The target was an intracellular proteinase inhibitor BsuPI domain-containing protein from Bacillota.

Target sequence: MGVSYARAGTLYITLATEKEIYFPGEPVRMYLAKTNFSLLPVTLRYPTTQRYDFSITGPGGEIWRWSADRLFNPVIEQVILGPGQHRLYAAEWPQTTHSGERISPGVYRVTGWNTFSGFGLYPAPSVLIRIIS

Starting minibinder sequence: MEEKEIKVNISDPDSVKEALKELADYLDVDISEEEIKELVKSLFEDYKKNKDAYAKIVFLASLFFPIISYAKKKKKGKIRIELPDGEYVILKLD

Here is the predicted structure of the unmutated complex.
């Protein structure tokens, strides 16, 4: 399991992958959690219905993004995380580019993105994975 | 004594409570018994919402990372998360 975290105040963002080493074509399952590590509520403001994103970066740049073929409504919402509460999101990367092409063996970077306002002020967590031959 | 190992049974609330306390003591991070109690309560409520074994590991790791982040001084060590099937996951402190 690959794991990385980032901090946004009392909110902690955890990115994880099921494995660190994958066979060709094996789905890459990814998890993103946001955790309120305090005794006070945290309010997250979302400008759209999107709650998370994932991206895969290869040697030439970003090759896949979870949100790229999805639509989100421009509805502003606030979500309250009470003390110690998590929100967990998961997705799978089928080891393809956005056009559906197979990727080459090698090292890839998985990055987890939150979509609440202000997240860009902190580094997004990322994990390296390896696709073997 | 070169490398601290903190063991935690992912399914046992008392084990999680003791592991959080042990980690905070090891890293000299100030966290109250009230905070630990609330975190563990919330963790097991989240476990009920999601039965995926990997999701549970992510939830638990999300409680250790803040304590590691607050440490004034890097220390070597690891957390051994013991799973119900006899397997385990290692989180390094550094």
């Amino acid at each position: 399991m690959g794991v990385s975290y980032a901090r946004a105040g009392t909110l902690y963002i955890t990115l994880a992958t099921e494995k660190e080493i994958y066979f060709p074509g094996e789905p890459v399952r990814m998890y993103l959690a946001k955790t309120n590590f305090s005794l006070l509520p945290v309010t997250l403001r979302y400008p759209t219905t999107q709650r998370y994103d994932f991206s895969i970066t290869g040697p030439g740049g970003e090759i896949w993004r979870w949100s790229a073929d999805r639509l989100f409504n421009p509805v502003i919402e606030q979500v309250i995380l009470g003390p110690g509460q998590h929100r967990l999101y998961a997705a799978e990367w089928p080891q393809t580019t956005h056009s559906g092409e197979r990727i080459s063996p090698g090292v890839y970077r998985v990055t987890g993105w939150n979509t609440f306002s202000g997240f860009g002020l902190y580094p997004a967590p990322s994990v390296l994975i390896r696709i073997i031959s | 004594m070169e490398e601290k190992e903190i063991k935690v049974n992912i399914s046992d609330p008392d084990s999680v409570k003791e592991a959080l306390k042990e980690l905070a003591d090891y890293l000299d991070v100030d966290i109250s018994e009230e905070e630990i109690k609330e975190l563990v309560k919330s963790l097991f409520e989240d476990y009920k919402k999601n039965k995926d074994a990997y999701a549970k590991i992510v939830f638990l790791a999300s409680l250790f990372f803040p304590i590691i982040s607050y440490a004034k001084k890097k220390k070597k060590g690891k957390i051994r998360i013991e799973l119900p099937d006899g397997e385990y996951v290692i989180l390094k402190l550094d």

The complexes were modelled and the changes in binding were computed from those modelled interfaces; none of it was measured.

### Candidate 1: L63S

The binder with L63S should bind the target less avidly than the parent, which at this point was the starting design. L63 sat on the binder's third helix and packed against F37, an aromatic residue in a target loop. S63 lost that packing and came only marginally near H86 of the target. Small shifts nearby, with binder E38 reaching P83 and binder S42 hydrogen-bonding to the backbone of G84, did not make up the difference. The likely reason is that a short, polar serine offers F37 little hydrophobic surface. The parent was kept.

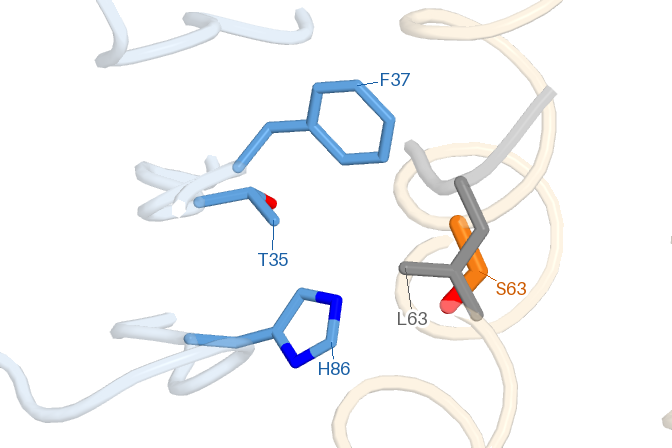
The L63S mutation, with the old side chain in gray, the new one in orange and target residues T35, F37 and H86 in blue. These views use one predicted model apiece and draw its polar contacts as dashes; the discussion ignores those that don't recur across predictions.

### Candidate 2: I31K, D46N and S62I

Bearing the I31K, D46N and S62I substitutions, the binder was predicted to bind the target much less strongly. In the parent, I31 lay in a loop and packed on F37. D46, on the second helix, packed on H86 and hydrogen-bonded to both its side chain and its backbone. S62, on the third helix, hydrogen-bonded to T14. With all three replaced, the model did not settle on a reliable arrangement, so the new contacts cannot be described. Three established contacts were disturbed at once, and the loss cannot be assigned to any one of them. The parent stayed in place.

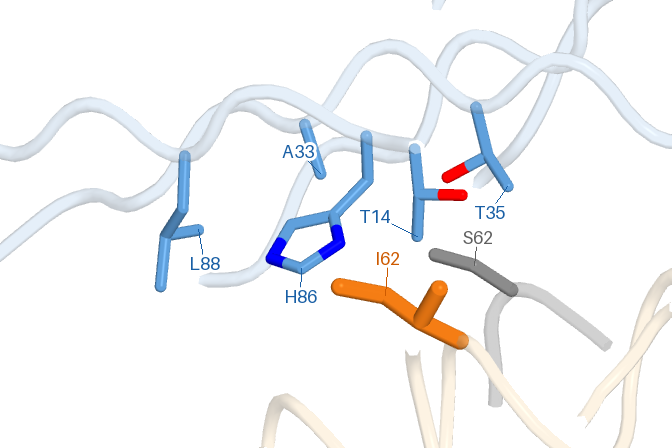
The S62I mutation, shown with target residues T14, A33, T35, H86 and L88.

### Candidate 3: E35R

The E35R variant was predicted to show binding on par with the parent. E35 sat on the second helix and packed on target L39. R35 kept that contact, added packing on F37, and hydrogen-bonded to the F37 backbone. The mutation reversed the charge and lengthened the side chain, yet the extra contacts brought no predicted gain, and the contacts alone do not say why. The mutation was not carried forward.

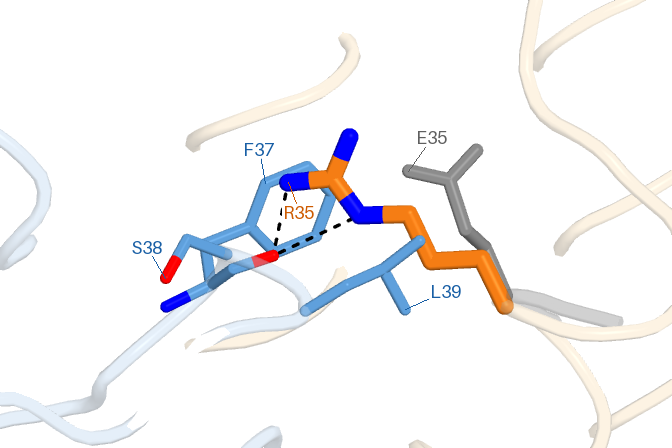
The E35R mutation, shown with target residues F37, S38 and L39.

### Candidate 4: F65L

The F65L mutation was predicted to hurt binding. F65, on the third helix, packed on three residues of the target's strands: V3, Y5 and T14. L65 retained only the contact with Y5. Binder Y70 gained a hydrogen bond to R7, but the overall prediction still fell. Leucine is hydrophobic too, so polarity is not the issue; more probably, it is smaller than phenylalanine and could not cover the same patch. The parent remained unchanged.

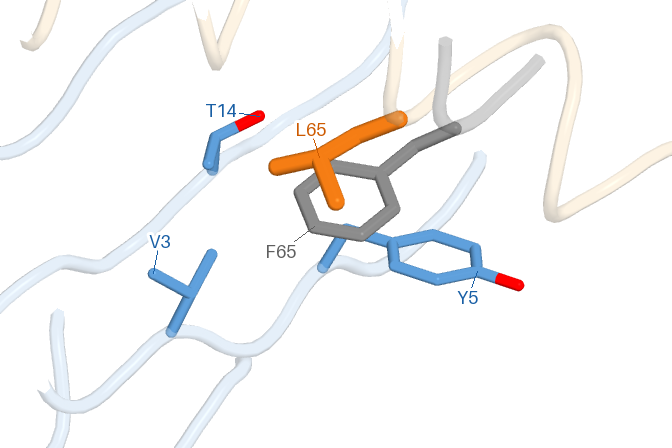
The F65L mutation, shown with target residues V3, Y5 and T14.

### Candidate 5: L39W, P66Y and I67L

The binder with L39W, P66Y and I67L should bind the target about as avidly as the parent. Binder L39, on the second helix, had packed on F37, and W39 did the same. On the third helix, Y66 kept the packing of P66 on Y12 and F37, whereas L67 lost the steady contact that I67 had made with F37. Around them, binder Y47 began to pack on and hydrogen-bond to H86, and S62 came to pack on F37, while E35, F59 and Y70 each gave up a contact. These gains and losses may have offset one another, but the three mutations were not tested apart. None was adopted.

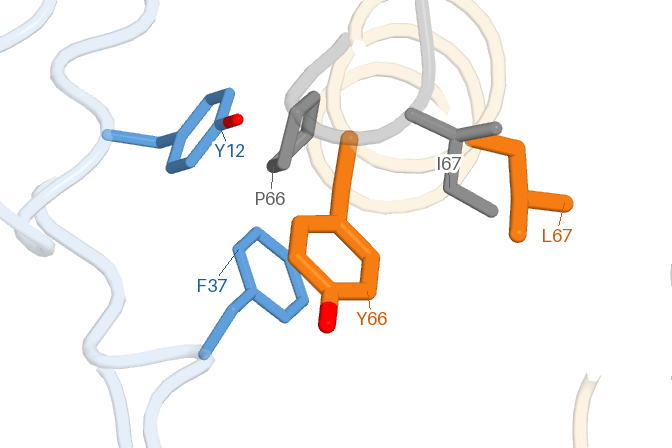
The P66Y and I67L mutations, shown with target residues Y12 and F37.

### Candidate 6: A55L

Bearing the A55L substitution, the binder was predicted to bind the target much less strongly. A55 sat on the third helix, close to Y31 and L88 of the target but with only slight contact. After the change the model gave no dependable placement of the binder, so the surroundings of L55 cannot be read. The parent's alanine was small and already near the target surface; a plausible explanation is that the bulkier leucine did not fit there. The parent was retained.

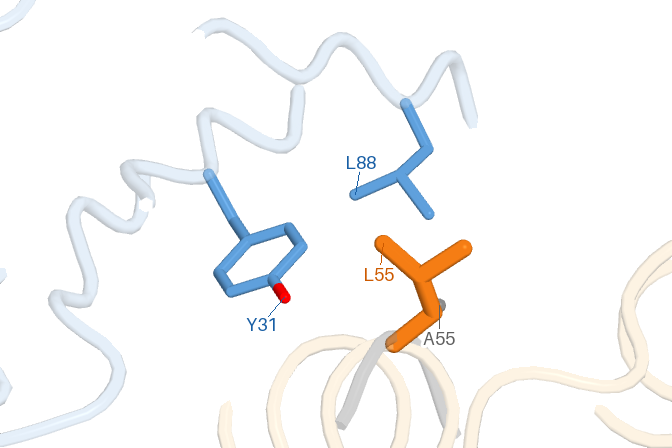
The A55L mutation, shown with target residues Y31 and L88.

### Candidate 7: A55F, S62K and F65W

The variant with A55F, S62K and F65W was predicted to bind far less strongly than the parent. All three positions lay on the third helix: A55 beside Y31 and L88, S62 hydrogen-bonded to T14, and F65 packed on V3, Y5 and T14. Again the modelled interface was too uncertain to yield contacts. Every replacement was larger than the residue it displaced, so crowding along this helix is a reasonable suspicion, though the share of each mutation is unknown. The parent carried on unaltered.

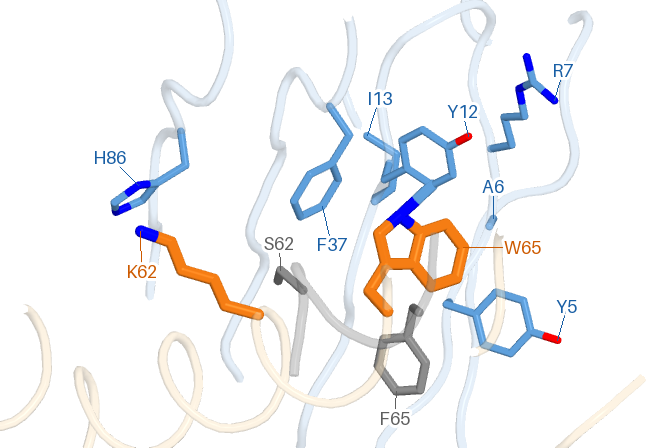
The F65W and S62K mutations, shown with target residues Y5, A6, R7, Y12, I13, F37 and H86.

### Candidate 8: S62N

The S62N mutation was predicted to hurt binding. S62 hydrogen-bonded to T14 from the third helix. N62 made more contacts: it kept that bond, added hydrogen bonds to T35 and to the Y12 backbone, and packed on T14. A longer contact list therefore came with a poorer prediction. The contacts do not explain this directly; the greater size of asparagine may have carried a cost that they do not show. Serine was kept.

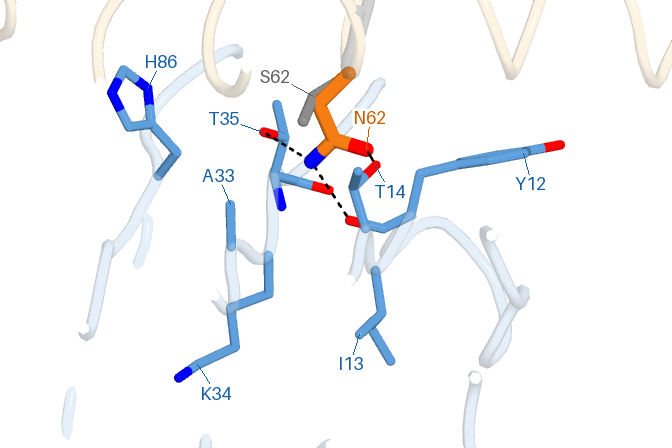
The S62N mutation, shown with target residues Y12, I13, T14, A33, K34, T35 and H86.

### Candidate 9: L39Y

The binder with L39Y should bind the target far more avidly than the parent. On the second helix, binder L39 had touched only F37. Y39 packed on F37, S38, P83 and G84, and hydrogen-bonded to the S38 backbone, so it spanned two stretches of the target. Binder S42 also came to pack on Q85, and L63 on H86. Tyrosine probably suited this site because it joins a broad aromatic ring to a polar hydroxyl group. L39Y was carried forward, and the design bearing it became the parent.

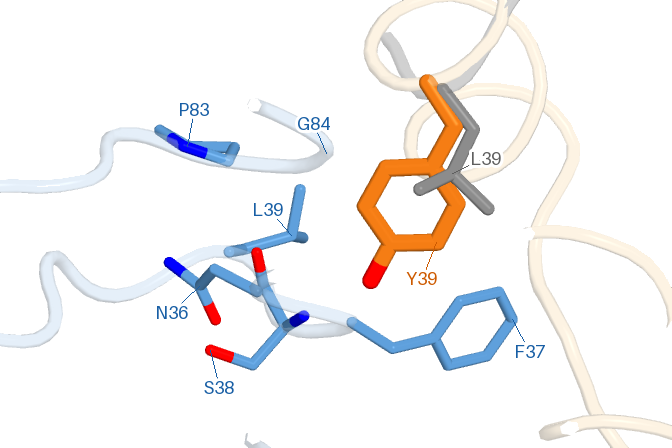
The L39Y mutation, shown with target residues N36, F37, S38, L39, P83 and G84.

### Candidate 10: S62Q

Bearing the S62Q substitution, the binder was predicted to bind the target much less strongly. S62 still made its single hydrogen bond to T14 in the new parent. Q62 hydrogen-bonded to T14, T35 and the A33 backbone, and packed on T14, A33, T35 and H86. Meanwhile three contacts elsewhere disappeared: binder S42 with Q85, L63 with H86, and I67 with F37. The longer side chain may have gained its own contacts at the expense of the surrounding fit. S62Q was discarded.

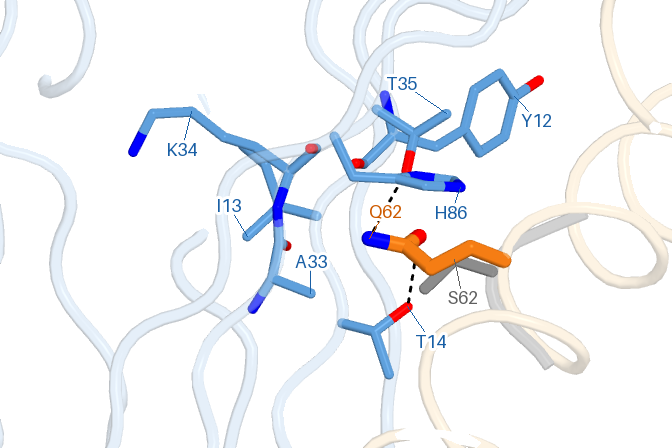
The S62Q mutation, shown with target residues Y12, I13, T14, A33, K34, T35 and H86.

### Candidate 11: Y54N, V58T and S62G

The variant with Y54N, V58T and S62G was predicted to bind more strongly than the parent. All three positions were on the third helix. Y54 had packed on M1, E18 and Y31; N54 kept M1 and Y31. V58 had packed on Y31 and L88; T58 held both and also reached T14 and A16. G62 gave up the hydrogen bond to T14 and had only faint contact with its surroundings. Binder A55 now packed on Y31, and L91 on V3. Less bulk at positions 54 and 62 may have allowed a closer fit, but the mutations were not separated. All three were carried forward together with L39Y.

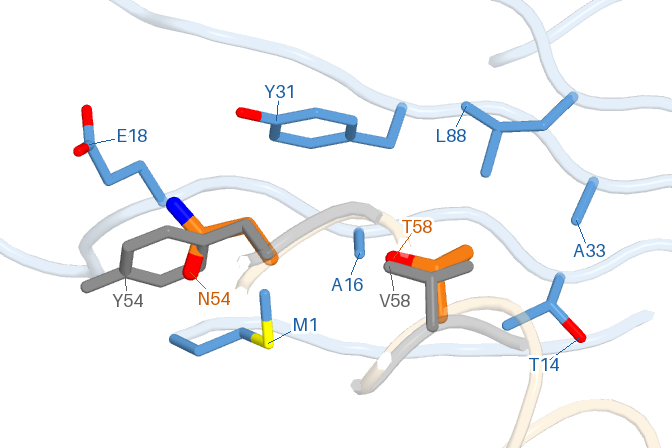
The V58T and Y54N mutations, shown with target residues M1, T14, A16, E18, Y31, A33 and L88.

### Candidate 12: K75E

The K75E mutation was predicted to be neutral for binding. K75 lay in a loop, within a run of lysines, and had no steady contact with the target. Nor did E75. Although the charge was reversed, the side chain was probably too remote from the target for this to matter. The parent kept its lysine.

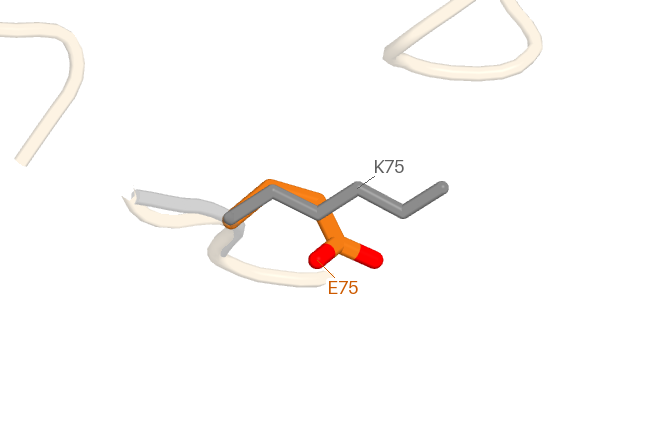
The K75E mutation, at a position with no target residue close enough to be drawn.

### Candidate 13: F59M

The binder with F59M should bind the target more avidly than the parent. F59 packed on H86 and L88 from the third helix, and M59 packed on the same two residues. The differences appeared around it: binder Y39 added a hydrogen bond to the backbone of target L39, L43 packed on H86, and N50 packed on L88. Methionine is hydrophobic but unbranched and flexible, which may have let its neighbours settle closer. F59M joined the four mutations already carried, giving a new parent.

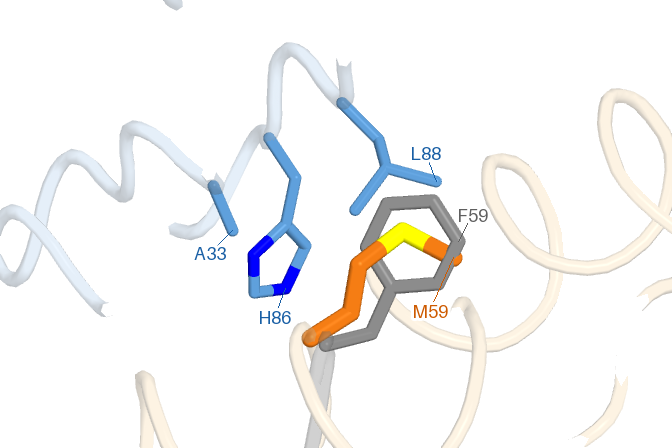
The F59M mutation, shown with target residues A33, H86 and L88.

### Candidate 14: P66L, S69M and Y70W

Bearing the P66L, S69M and Y70W substitutions, the binder was predicted to bind the target much less strongly. These positions lay near the end of the third helix. P66 packed on Y12 and F37, S69 packed on Y5 and Y12 with a hydrogen bond to Y12, and Y70 packed on F37. No trustworthy interface emerged for the variant. Methionine cannot replace serine's hydroxyl hydrogen bond, which may have contributed, but the three effects cannot be told apart. The parent was left as it was.

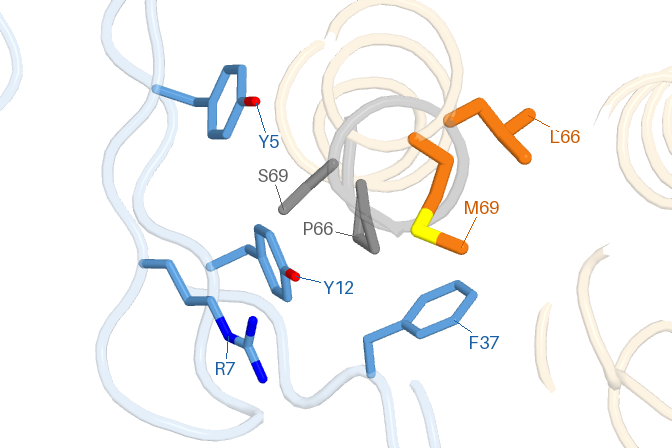
The S69M and P66L mutations, with the variant laid onto the earlier design's pose and target residues Y5, R7, Y12 and F37 shown.

### Candidate 15: E35I, I57M and G62D

The variant with E35I, I57M and G62D was predicted to bind far less strongly than the parent. On the second helix, I35 kept E35's packing on target L39 and added F37. On the third, M57 packed on M1 as I57 had, and D62 had only loose contact with A33, H86 and L88. Elsewhere, binder E38 lost its packing on target L39, and Y39 lost both its packing on S38 and its hydrogen bond to the S38 backbone. The charged, larger D62 in place of glycine is one possible cause, but the grouping leaves this open. No mutation was retained.

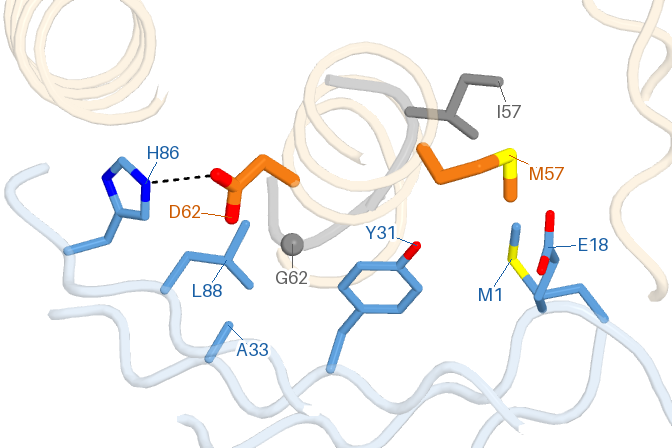
The G62D and I57M mutations, with the old binder laid onto the new pose and target residues M1, E18, Y31, A33, H86 and L88 shown.

### Candidate 16: N50Y, I57A and S69D

Together, the N50Y, I57A and S69D mutations were predicted to be neutral for binding. In a loop, Y50 kept N50's packing on L88 and added a hydrogen bond to the L88 backbone. On the third helix, A57 still packed on M1 despite its smaller size. D69 preserved the contacts of S69 with Y5 and Y12, and gained a hydrogen bond to Y5 and a salt bridge with R7. The negative charge of aspartate suits the positive charge of R7, yet the set as a whole brought no predicted improvement. The parent was unchanged.

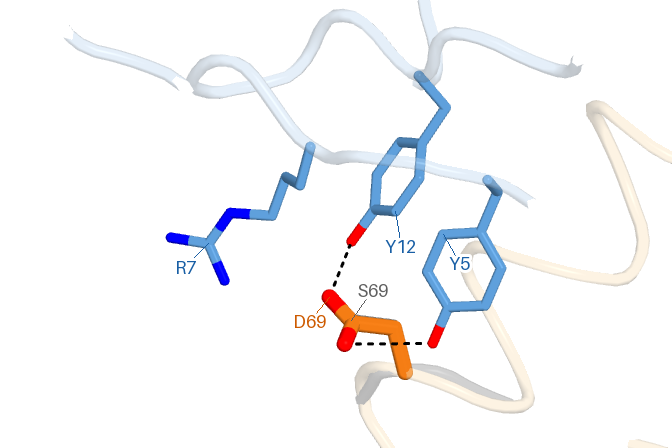
The S69D mutation, shown with target residues Y5, R7 and Y12.

### Candidate 17: Y39E

The binder with Y39E should bind the target less avidly than the parent. Y39 packed on F37, S38, P83 and G84, and hydrogen-bonded to the backbones of S38 and target L39. E39 packed only on F37, though it hydrogen-bonded to the backbones of S38 and G84. Binder I67 also lost its contact with F37. Glutamate could still form hydrogen bonds, so the likelier deficit was the missing aromatic ring. Tyrosine stayed.

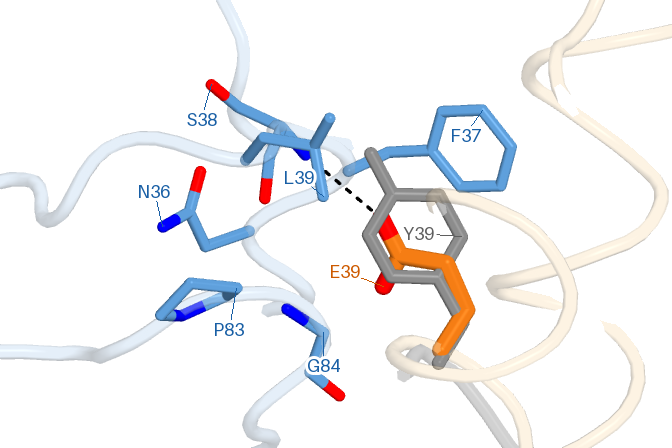
The Y39E mutation, shown with target residues N36, F37, S38, L39, P83 and G84.

### Candidate 18: A61F

Bearing the A61F substitution, the binder was predicted to bind the target with unchanged strength. A61, on the third helix, had slight contact with T14. F61 packed on M1 and V3, while binder L91 lost its packing on V3 and Y39 its hydrogen bond to the backbone of target L39. The new hydrophobic contacts may simply have been offset by those losses. A61F was not adopted.

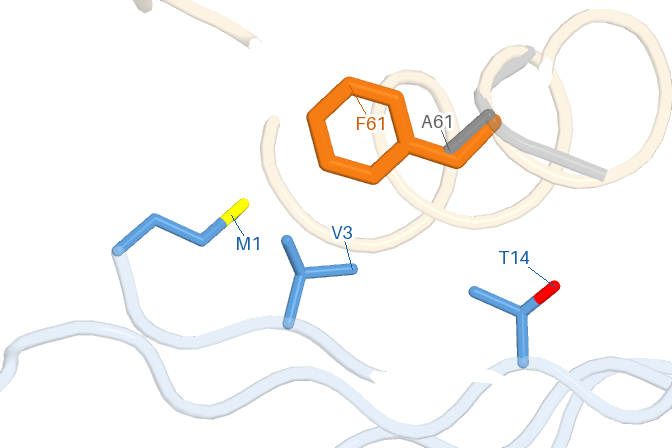
The A61F mutation, shown with target residues M1, V3 and T14.

### The final design and what the target favors

The best design carried L39Y, Y54N, V58T, F59M and S62G, and was predicted to bind far more strongly than the starting design.

Final sequence: MEEKEIKVNISDPDSVKEALKELADYLDVDISEEEIKEYVKSLFEDYKKNKDANAKITMLAGLFFPIISYAKKKKKGKIRIELPDGEYVILKLD

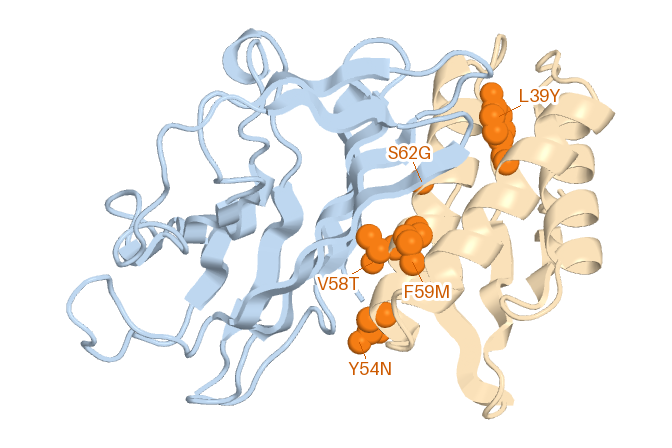
The whole final complex, with the target in pale blue, the binder in pale orange and the side chains that differ from the start as orange spheres.

The predictions favored a binder whose second and third helices cover the target's F37 loop, the P83–L88 stretch and the strands around V3, Y5, Y12 and T14. Position 39 had the clearest preference: tyrosine, with both ring and hydroxyl, was much better than leucine and better than glutamate. Tryptophan was tried there only in a group that came out neutral.

Hydrophobic side chains were favored at 63, facing F37, and at 65, where phenylalanine covered V3, Y5 and T14 better than leucine. At 59, methionine was preferred to phenylalanine against H86 and L88.

Bulk is best avoided at 55, where leucine alone was strongly unfavorable, and at 62. Asparagine and glutamine at 62 both scored worse than serine despite extra hydrogen bonds, while glycine appeared in a favorable group. Asparagine at 54 and threonine at 58 came with that same group, so their individual value is unproven.

Positions 35, 61 and 75 tolerated single mutations without predicted gain. The broader lesson is that added contacts did not reliably improve the prediction, and in several variants they came with the loss of contacts made by neighbouring residues.